Scientist: The target is troponin C from Orchesella cincta: MEFKVRKESQTLMEKTFNTYERRGCVRTYQLGSMLKAMRPDLNIEQTQLEAIAAEFDTSREGKFDLDTFNKIAIRFLVKQARRESDSFIHKHEIYLSDFADN

The starting minibinder is: SPRKVKYKGIPAELTPLKDGYKLVEFADPDENGNIVYYALVFDKDGKLVFVPRAKDPNGFDFEPVQ

Backbone model:
Amino acid sequence: MEFKVRKESQTLMEKTFNTYERRGCVRTYQLGSMLKAMRPDLNIEQTQLEAIAAEFDTSREGKFDLDTFNKIAIRFLVKQARRESDSFIHKHEIYLSDFADN
Amino acid sequence: SPRKVKYKGIPAELTPLKDGYKLVEFADPDENGNIVYYALVFDKDGKLVFVPRAKDPNGFDFEPVQ
């Protein structure tokens, strides 16, 4: 099953990037604040943030353009959505057969 | 095409997706009376596999690619 990031969420990522960027890039130390500004309900653990940022920082310059920031942000949106889904599924027994035609 | 269904009396919409998946959308109040929006995704066997939720009908981050 394929999913895509909704346009509103893409716009929010771009708006957030544009608020923080200098000369087309953001720095590693800005990422936590940016993600919280974008989505205050995200669970941002510093060690996870550093590991994910390091994955995308192949040049080790600590600089990220818009496309790379978007990839980092999407990684956290996916992790949050999966965590919340797994929690809900484990707490509830909902089956497709529970839904009846009107 | 979407069809109208019910979950414990709550109106919902069921949308068939690719590969036998189904999307079921509805809204229900939480303990404080705030409306929460649900987008339940079932696989071809009717097993619940993904549950994004939002406090705004436009607040979902992801949508299925059809």
């Amino acid at each position: 099953m394929e999913f895509k990031v909704r346009k509103e969420s893409q716009t929010l990522m771009e708006k957030t990037f544009n608020t923080y960027e200098r000369r087309g890039c953001v720095r590693t130390y800005q990422l936590g604040s940016m993600l919280k500004a974008m989505r205050p309900d995200l669970n941002i653990e510093q060690t996870q943030l550093e590991a994910i940022a390091a994955e995308f920082d192949t040049s080790r310059e600590g600089k990220f353009d818009l496309d790379t920031f978007n990839k980092i942000a999407i990684r956290f949106l996916v992790k949050q959505a999966r965590r919340e889904s797994d929690s809900f599924i484990h707490k509830h027994e909902i089956y497709l057969s529970d839904f009846a035609d009107n | 095409s979407p069809r109208k269904v019910k979950y414990k009396g709550i109106p919902a919409e069921l949308t068939p997706l690719k590969d036998g998946y189904k999307l079921v959308e509805f809204a229900d109040p939480d303990e404080n009376g705030n409306i929460v929006y649900y987008a339940l995704v079932f696989d071809k066997d009717g097993k619940l596999v993904f549950v994004p939720r939002a406090k705004d009908p436009n607040g979902f981050d992801f949508e299925p690619v059809q």

Colleague: Every structure and binding outcome here comes from computation rather than experiment.

Scientist: Can you tell me whether K6T, in the binder's first strand, damages the interface?

Colleague: No, predicted binding holds. Threonine keeps the backbone hydrogen bond to target Ala100, and hydrogen-bonds to target Asn102 where lysine only rested against it. A swap is carried forward only if its round improves on the template, our best design so far, so the starting design stays.

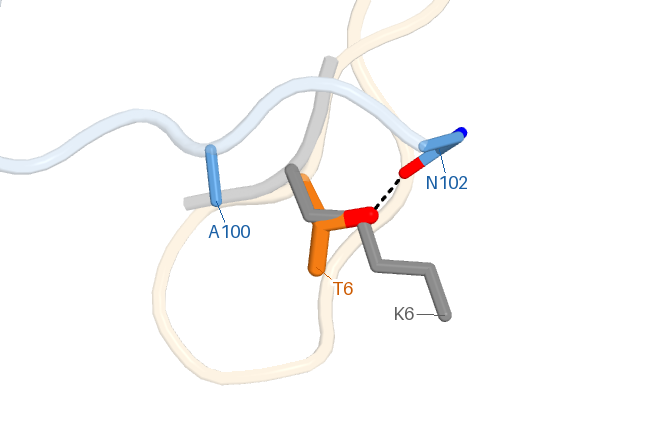
K6T beside target Ala100 and Asn102, with the old side chain gray, the new one orange and target residues blue. Throughout, dashed lines are the polar contacts of just the one model drawn; the discussion ignores those that don't recur across predictions.

Scientist: Following V5M, in the same strand, how does the binder compare with the template?

Colleague: It is predicted to bind comparably, so valine stays. Both side chains lie against target Phe99 and Ala100, and methionine's extra length seems to add nothing.

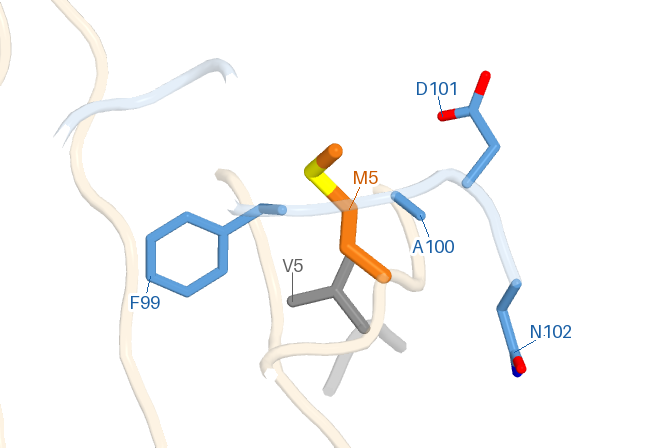
V5M with target Phe99, Ala100, Asp101 and Asn102.

Scientist: If F42R goes into strand 4, is the complex more or less stable?

Colleague: Far less stable, by prediction. Binder Phe42 nestles among target Ile94, Tyr95, Leu96 and Phe99. With arginine, the binder cannot be placed reliably, probably because a charge suits this hydrophobic patch poorly.

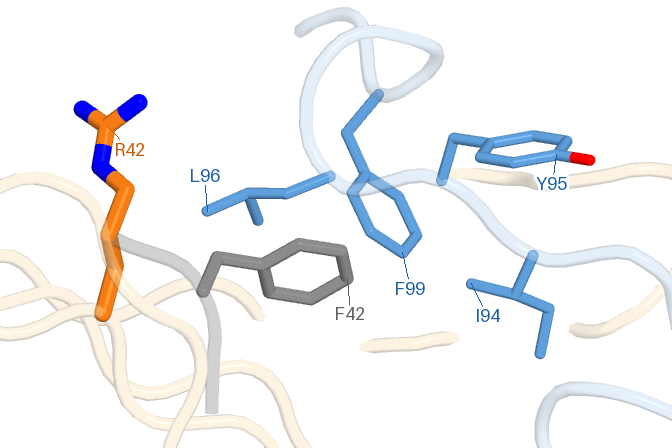
F42R with target Ile94, Tyr95, Leu96 and Phe99.

Scientist: Would Y38V/F42L/V51Y, in strands 4 and 5, disrupt binding?

Colleague: Yes, modelled binding is severely disrupted, and no dependable arrangement emerges. In the template, binder Tyr38 and Val51 both touch target Phe88. Shrinking two aromatics while enlarging the valine may spoil the fit, but the effects cannot be separated.

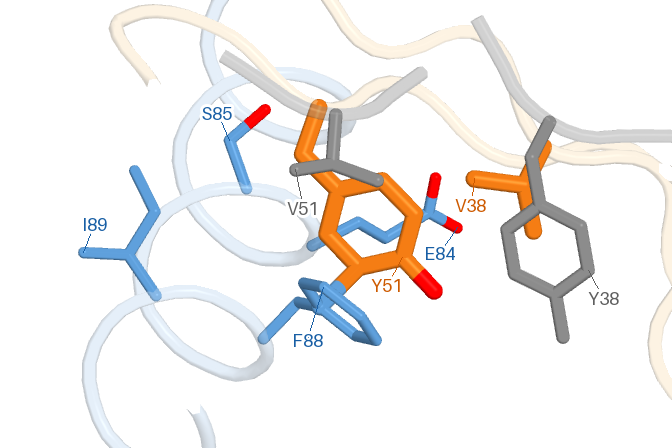
V51Y and Y38V with target Glu84, Ser85, Phe88 and Ile89.

Scientist: Is F60L, in a binder loop, expected to increase affinity?

Colleague: No, little change is expected. The hydrogen bond to target Arg6 comes from the backbone and survives. Leucine also leans on that arginine, without evident benefit.

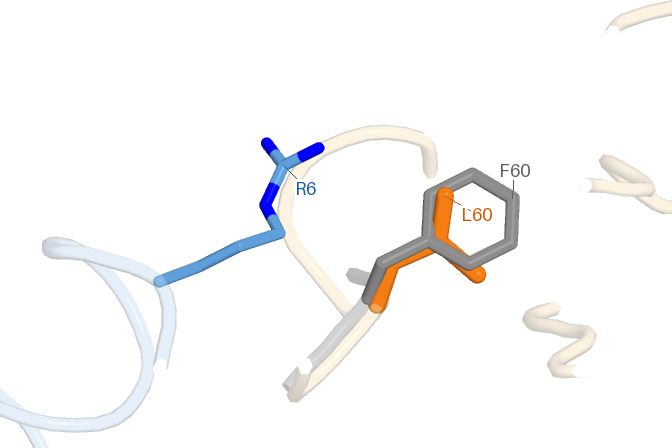
F60L with target Arg6.

Scientist: Up, down or flat: how does F50I/V51I/R53N, in strand 5, affect binding?

Colleague: Down, in the prediction. The original residues meet target Phe3 and the helical face from Ala81 to Ile89. The variant's placement is uncertain, so its contacts cannot tell us which swap matters.

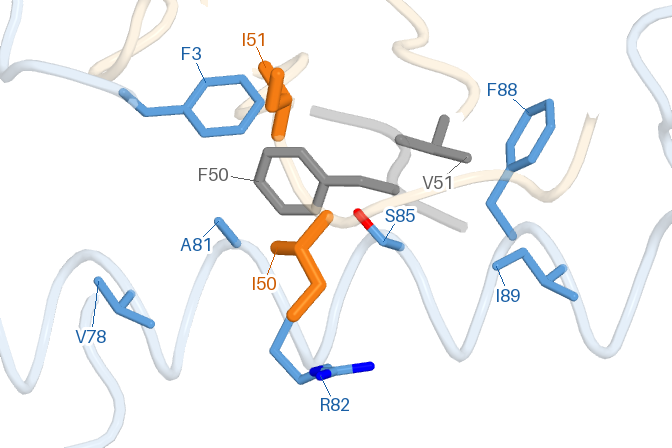
F50I and V51I with target Phe3, Ala81, Arg82, Ser85, Phe88 and Ile89.

Scientist: Does P52F, also in strand 5, damage the interface?

Colleague: No, predicted binding benefits greatly, and this becomes the template. Proline has no lasting contact with the target, whereas phenylalanine reaches target Phe3. Neighbouring binder Phe50 gives up target Ala81 and Ser85, but the new aromatic contact apparently outweighs that. Replacing proline also restores a backbone NH, which may suit the strand.

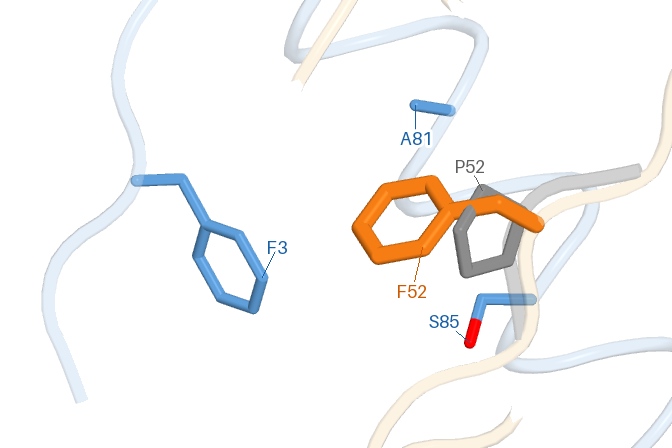
P52F with target Phe3, Ala81 and Ser85.

Scientist: After Y7W/V41I/R53F, in strands 1, 4 and 5, how does the binder compare with that template?

Colleague: It is predicted to bind better, and all three swaps join the template. Tryptophan offers a larger ring to the same target residues, Ile94, Asp98 and Phe99, and isoleucine stays against target Phe3. Binder Phe53 keeps arginine's contact with target Phe88 and adds Glu84. Fuller hydrophobic packing is a plausible reason, though no single swap can take the credit.

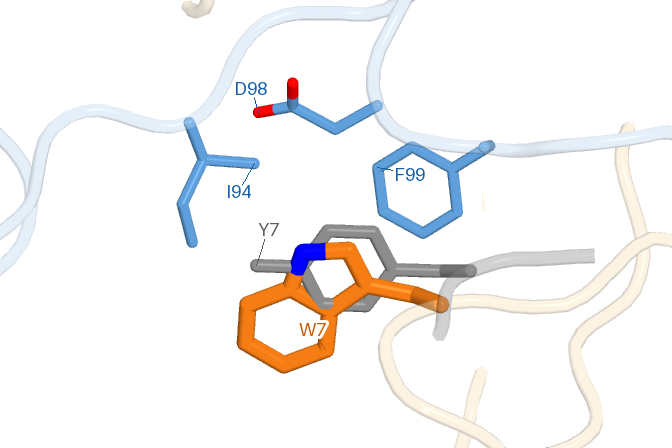
Y7W with target Ile94, Asp98 and Phe99.

Scientist: With R3E/K6T/W7I in strand 1, would the complex be more or less stable?

Colleague: Less stable, as modelled. Glutamate loses the salt bridge from binder Arg3 to target Asp101. Threonine now only grazes the target, without the backbone bond to its Ala100, and isoleucine retains just target Phe99. Since K6T alone is tolerated in the starting design, the charge reversal and lost ring are likelier causes.

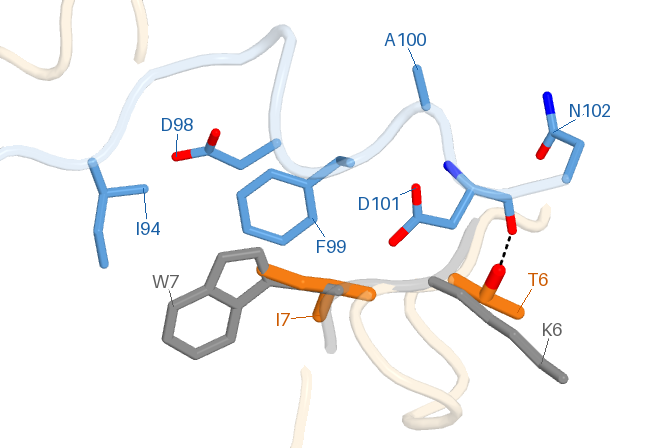
K6T and W7I with target Ile94 and Asp98 through Asn102.

Scientist: Would K6T/V51P/F53K, in strands 1 and 5, disrupt binding?

Colleague: Yes, predicted binding falls sharply. Threonine keeps its backbone bond, but proline, lacking an NH, loses valine's backbone hydrogen bond to target Ser85. Lysine abandons the ring's contacts with target Glu84 and Phe88. Either loss could contribute.

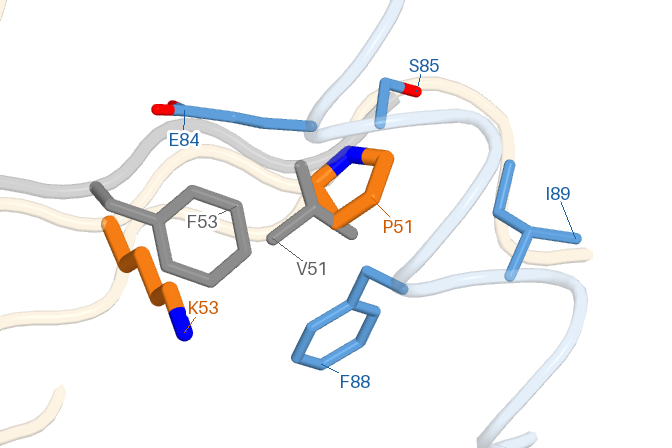
V51P and F53K with target Glu84, Ser85, Phe88 and Ile89.

Scientist: Is F62I, in strand 6, expected to raise affinity?

Colleague: No, a large decrease is expected. Binder Phe62 spans target Val5 on a strand and Leu77, Val78 and Ala81 on a helix. Isoleucine touches only target Phe3 and Val78, and its branched shape may fit this groove badly.

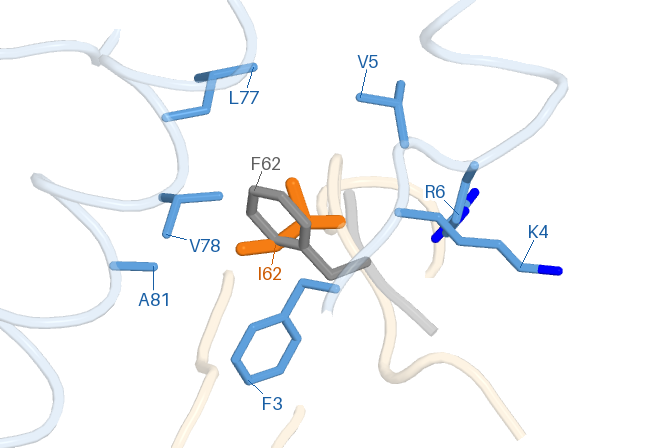
F62I with target Phe3, Val5, Leu77, Val78 and Ala81.

Scientist: Up, down or flat for L48K, in the loop before strand 5?

Colleague: Far down, by computation. Leucine covers target Phe88 and Ile89. Lysine keeps the latter and hydrogen-bonds to the backbone of target His92. Meanwhile, binder Phe42 leaves target Ile94, and binder Gly46 loses its backbone bond to target Leu96. The new polar bond apparently cannot repay those losses.

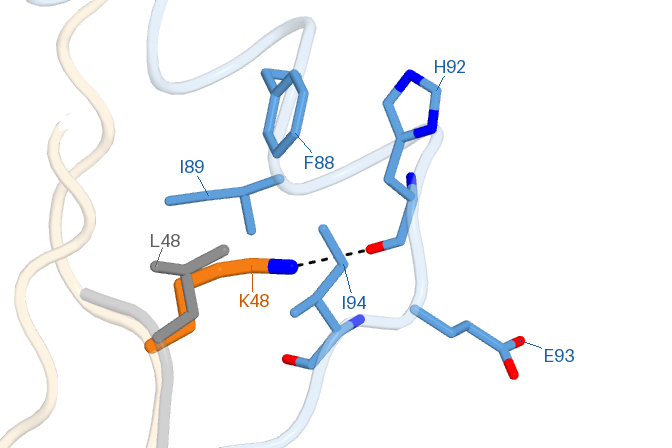
L48K with target Phe88, Ile89, His92 and Ile94.

Scientist: Can you say whether F42L/F62I/P64A, in strands 4 and 6, damages the interface?

Colleague: Yes, predicted binding suffers heavily. Leucine no longer reaches target Ile94 and Tyr95, and isoleucine misses target Val5 and Ala81. Alanine preserves proline's contacts with target Met1 and Phe3. F62I is very costly alone, so this round says little about its companions.

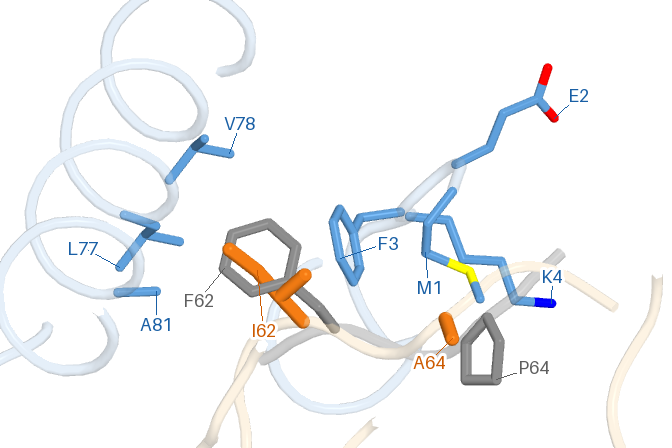
F62I and P64A with target Met1, Phe3, Leu77, Val78 and Ala81.

Scientist: Following V5L/K22N/V24A, in strands 1 and 3, how does binding compare?

Colleague: It is predicted to be comparable, so the template stands. Leucine keeps target Phe99 and Ala100 and adds Asp101. Asparagine still meets target Leu96, and alanine still meets target Phe99. These positions seem forgiving.

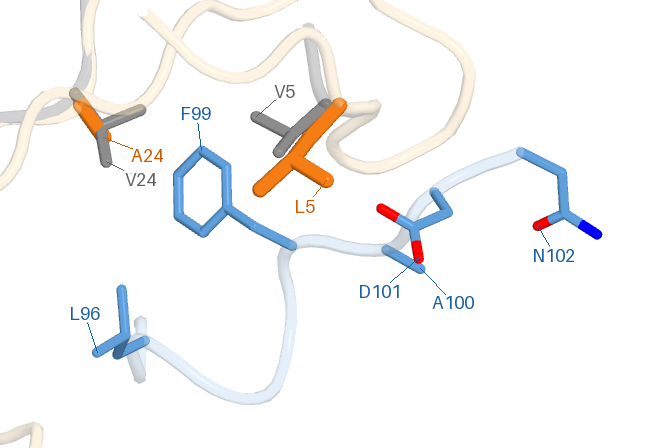
V5L and V24A with target Leu96, Phe99, Ala100 and Asp101.

Scientist: If Y21Q/F62Y/E63Y goes into strands 3 and 6, is the complex more or less stable?

Colleague: Much less stable, in the model. Glutamine still touches target Met1. Binder Tyr62 gains a hydrogen bond to the backbone of target Ile74 but leaves Ala81, while binder Tyr63 forfeits glutamate's salt bridge to target Lys4. The lost charge pair or the added hydroxyl in the groove could be responsible, but neither is isolated.

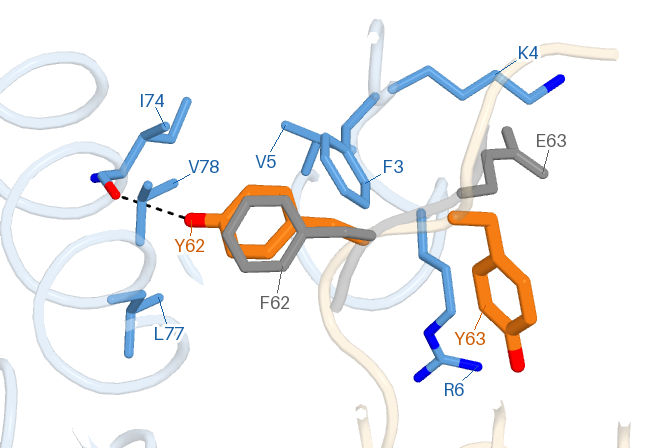
F62Y and E63Y with target Lys4, Arg6, Ile74, Leu77 and Val78.

Scientist: Would F62Q disrupt binding?

Colleague: No, computed binding looks undisturbed, though the template keeps phenylalanine. Glutamine leaves the target helix and lies along target Phe3, Lys4 and Val5. So a ring is not essential, and lost helix contacts alone cannot explain the isoleucine result. Perhaps a flexible chain adapts where one branched near the backbone cannot.

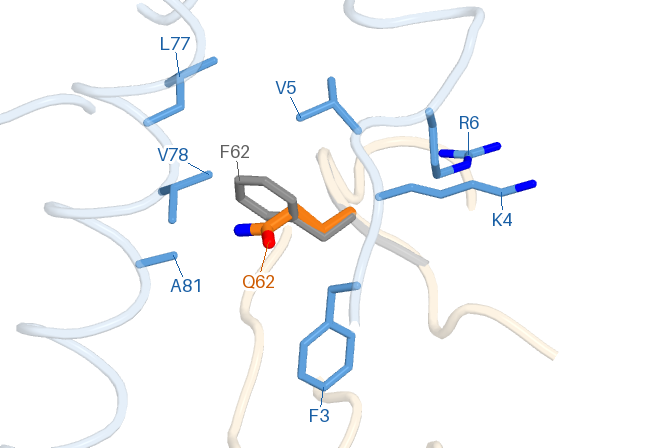
F62Q with target Phe3, Lys4, Val5, Leu77, Val78 and Ala81.

Scientist: Is L17Q/V51A/F60Y, in strand 2, strand 5 and a loop, expected to increase affinity?

Colleague: No, a decrease is expected. Glutamine retains target Met1. Alanine keeps the backbone bond to target Ser85 but falls short of Ile89, and tyrosine adds contact with target Arg6. Thinner packing against the helix may matter, but this round cannot assign the loss.

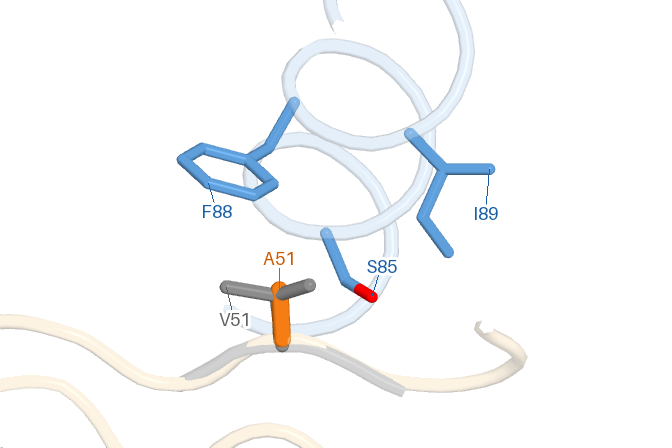
V51A with target Ser85, Phe88 and Ile89.

Scientist: Up, down or flat for F60Y alone?

Colleague: Down, as predicted, so it may contribute to the previous loss too. Tyrosine keeps the backbone bond to target Arg6 and rests against it, just as the tolerated leucine does in the starting design. Binder Leu17 loses target Met1, but the contacts offer no clear explanation.

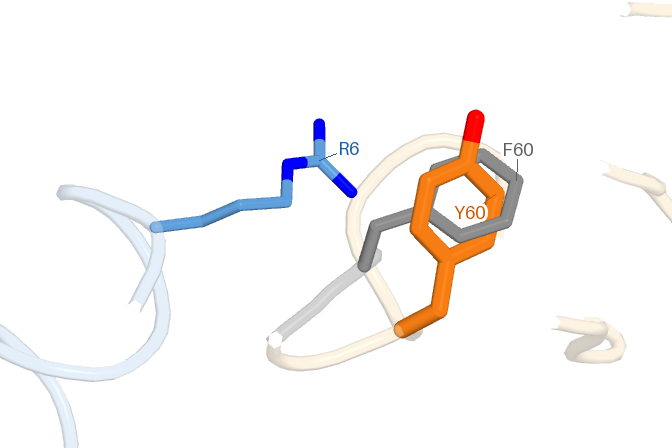
F60Y with target Arg6.

Scientist: Which design is best overall?

Colleague: The template carrying Y7W/V41I/P52F/R53F, which has a confidently modelled interface and is predicted to bind far better than the start: SPRKVKWKGIPAELTPLKDGYKLVEFADPDENGNIVYYALIFDKDGKLVFVFFAKDPNGFDFEPVQ

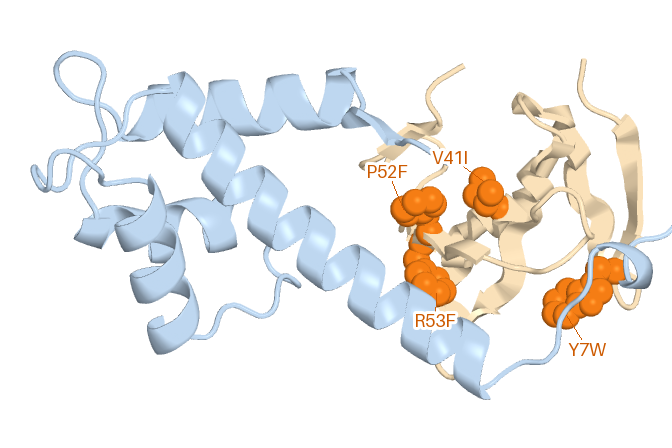
The whole final complex, with the target pale blue, the binder pale orange and side chains that differ from the start as orange spheres.

Scientist: What does this target want from a binder?

Colleague: The predictions favor broad hydrophobic coverage. The clearest gain is binder Phe52 against target Phe3. Binder Phe42 suits the patch from target Ile94 to Phe99, and binder Leu48 suits target Phe88 and Ile89. Binder Trp7, Ile41 and Phe53 are favored as a group. Binder position 62 accepts phenylalanine or glutamine, while positions 5, 6, 22 and 24 allow some variety.

On less direct evidence from combined swaps, the predictions also favor keeping binder Val51 with its backbone bond to target Ser85, and the salt bridges from binder Arg3 and Glu63 to target Asp101 and Lys4, respectively. They disfavor positive charges at binder positions 42 and 48, isoleucine at 62, tyrosine at 60 and possibly proline at 51.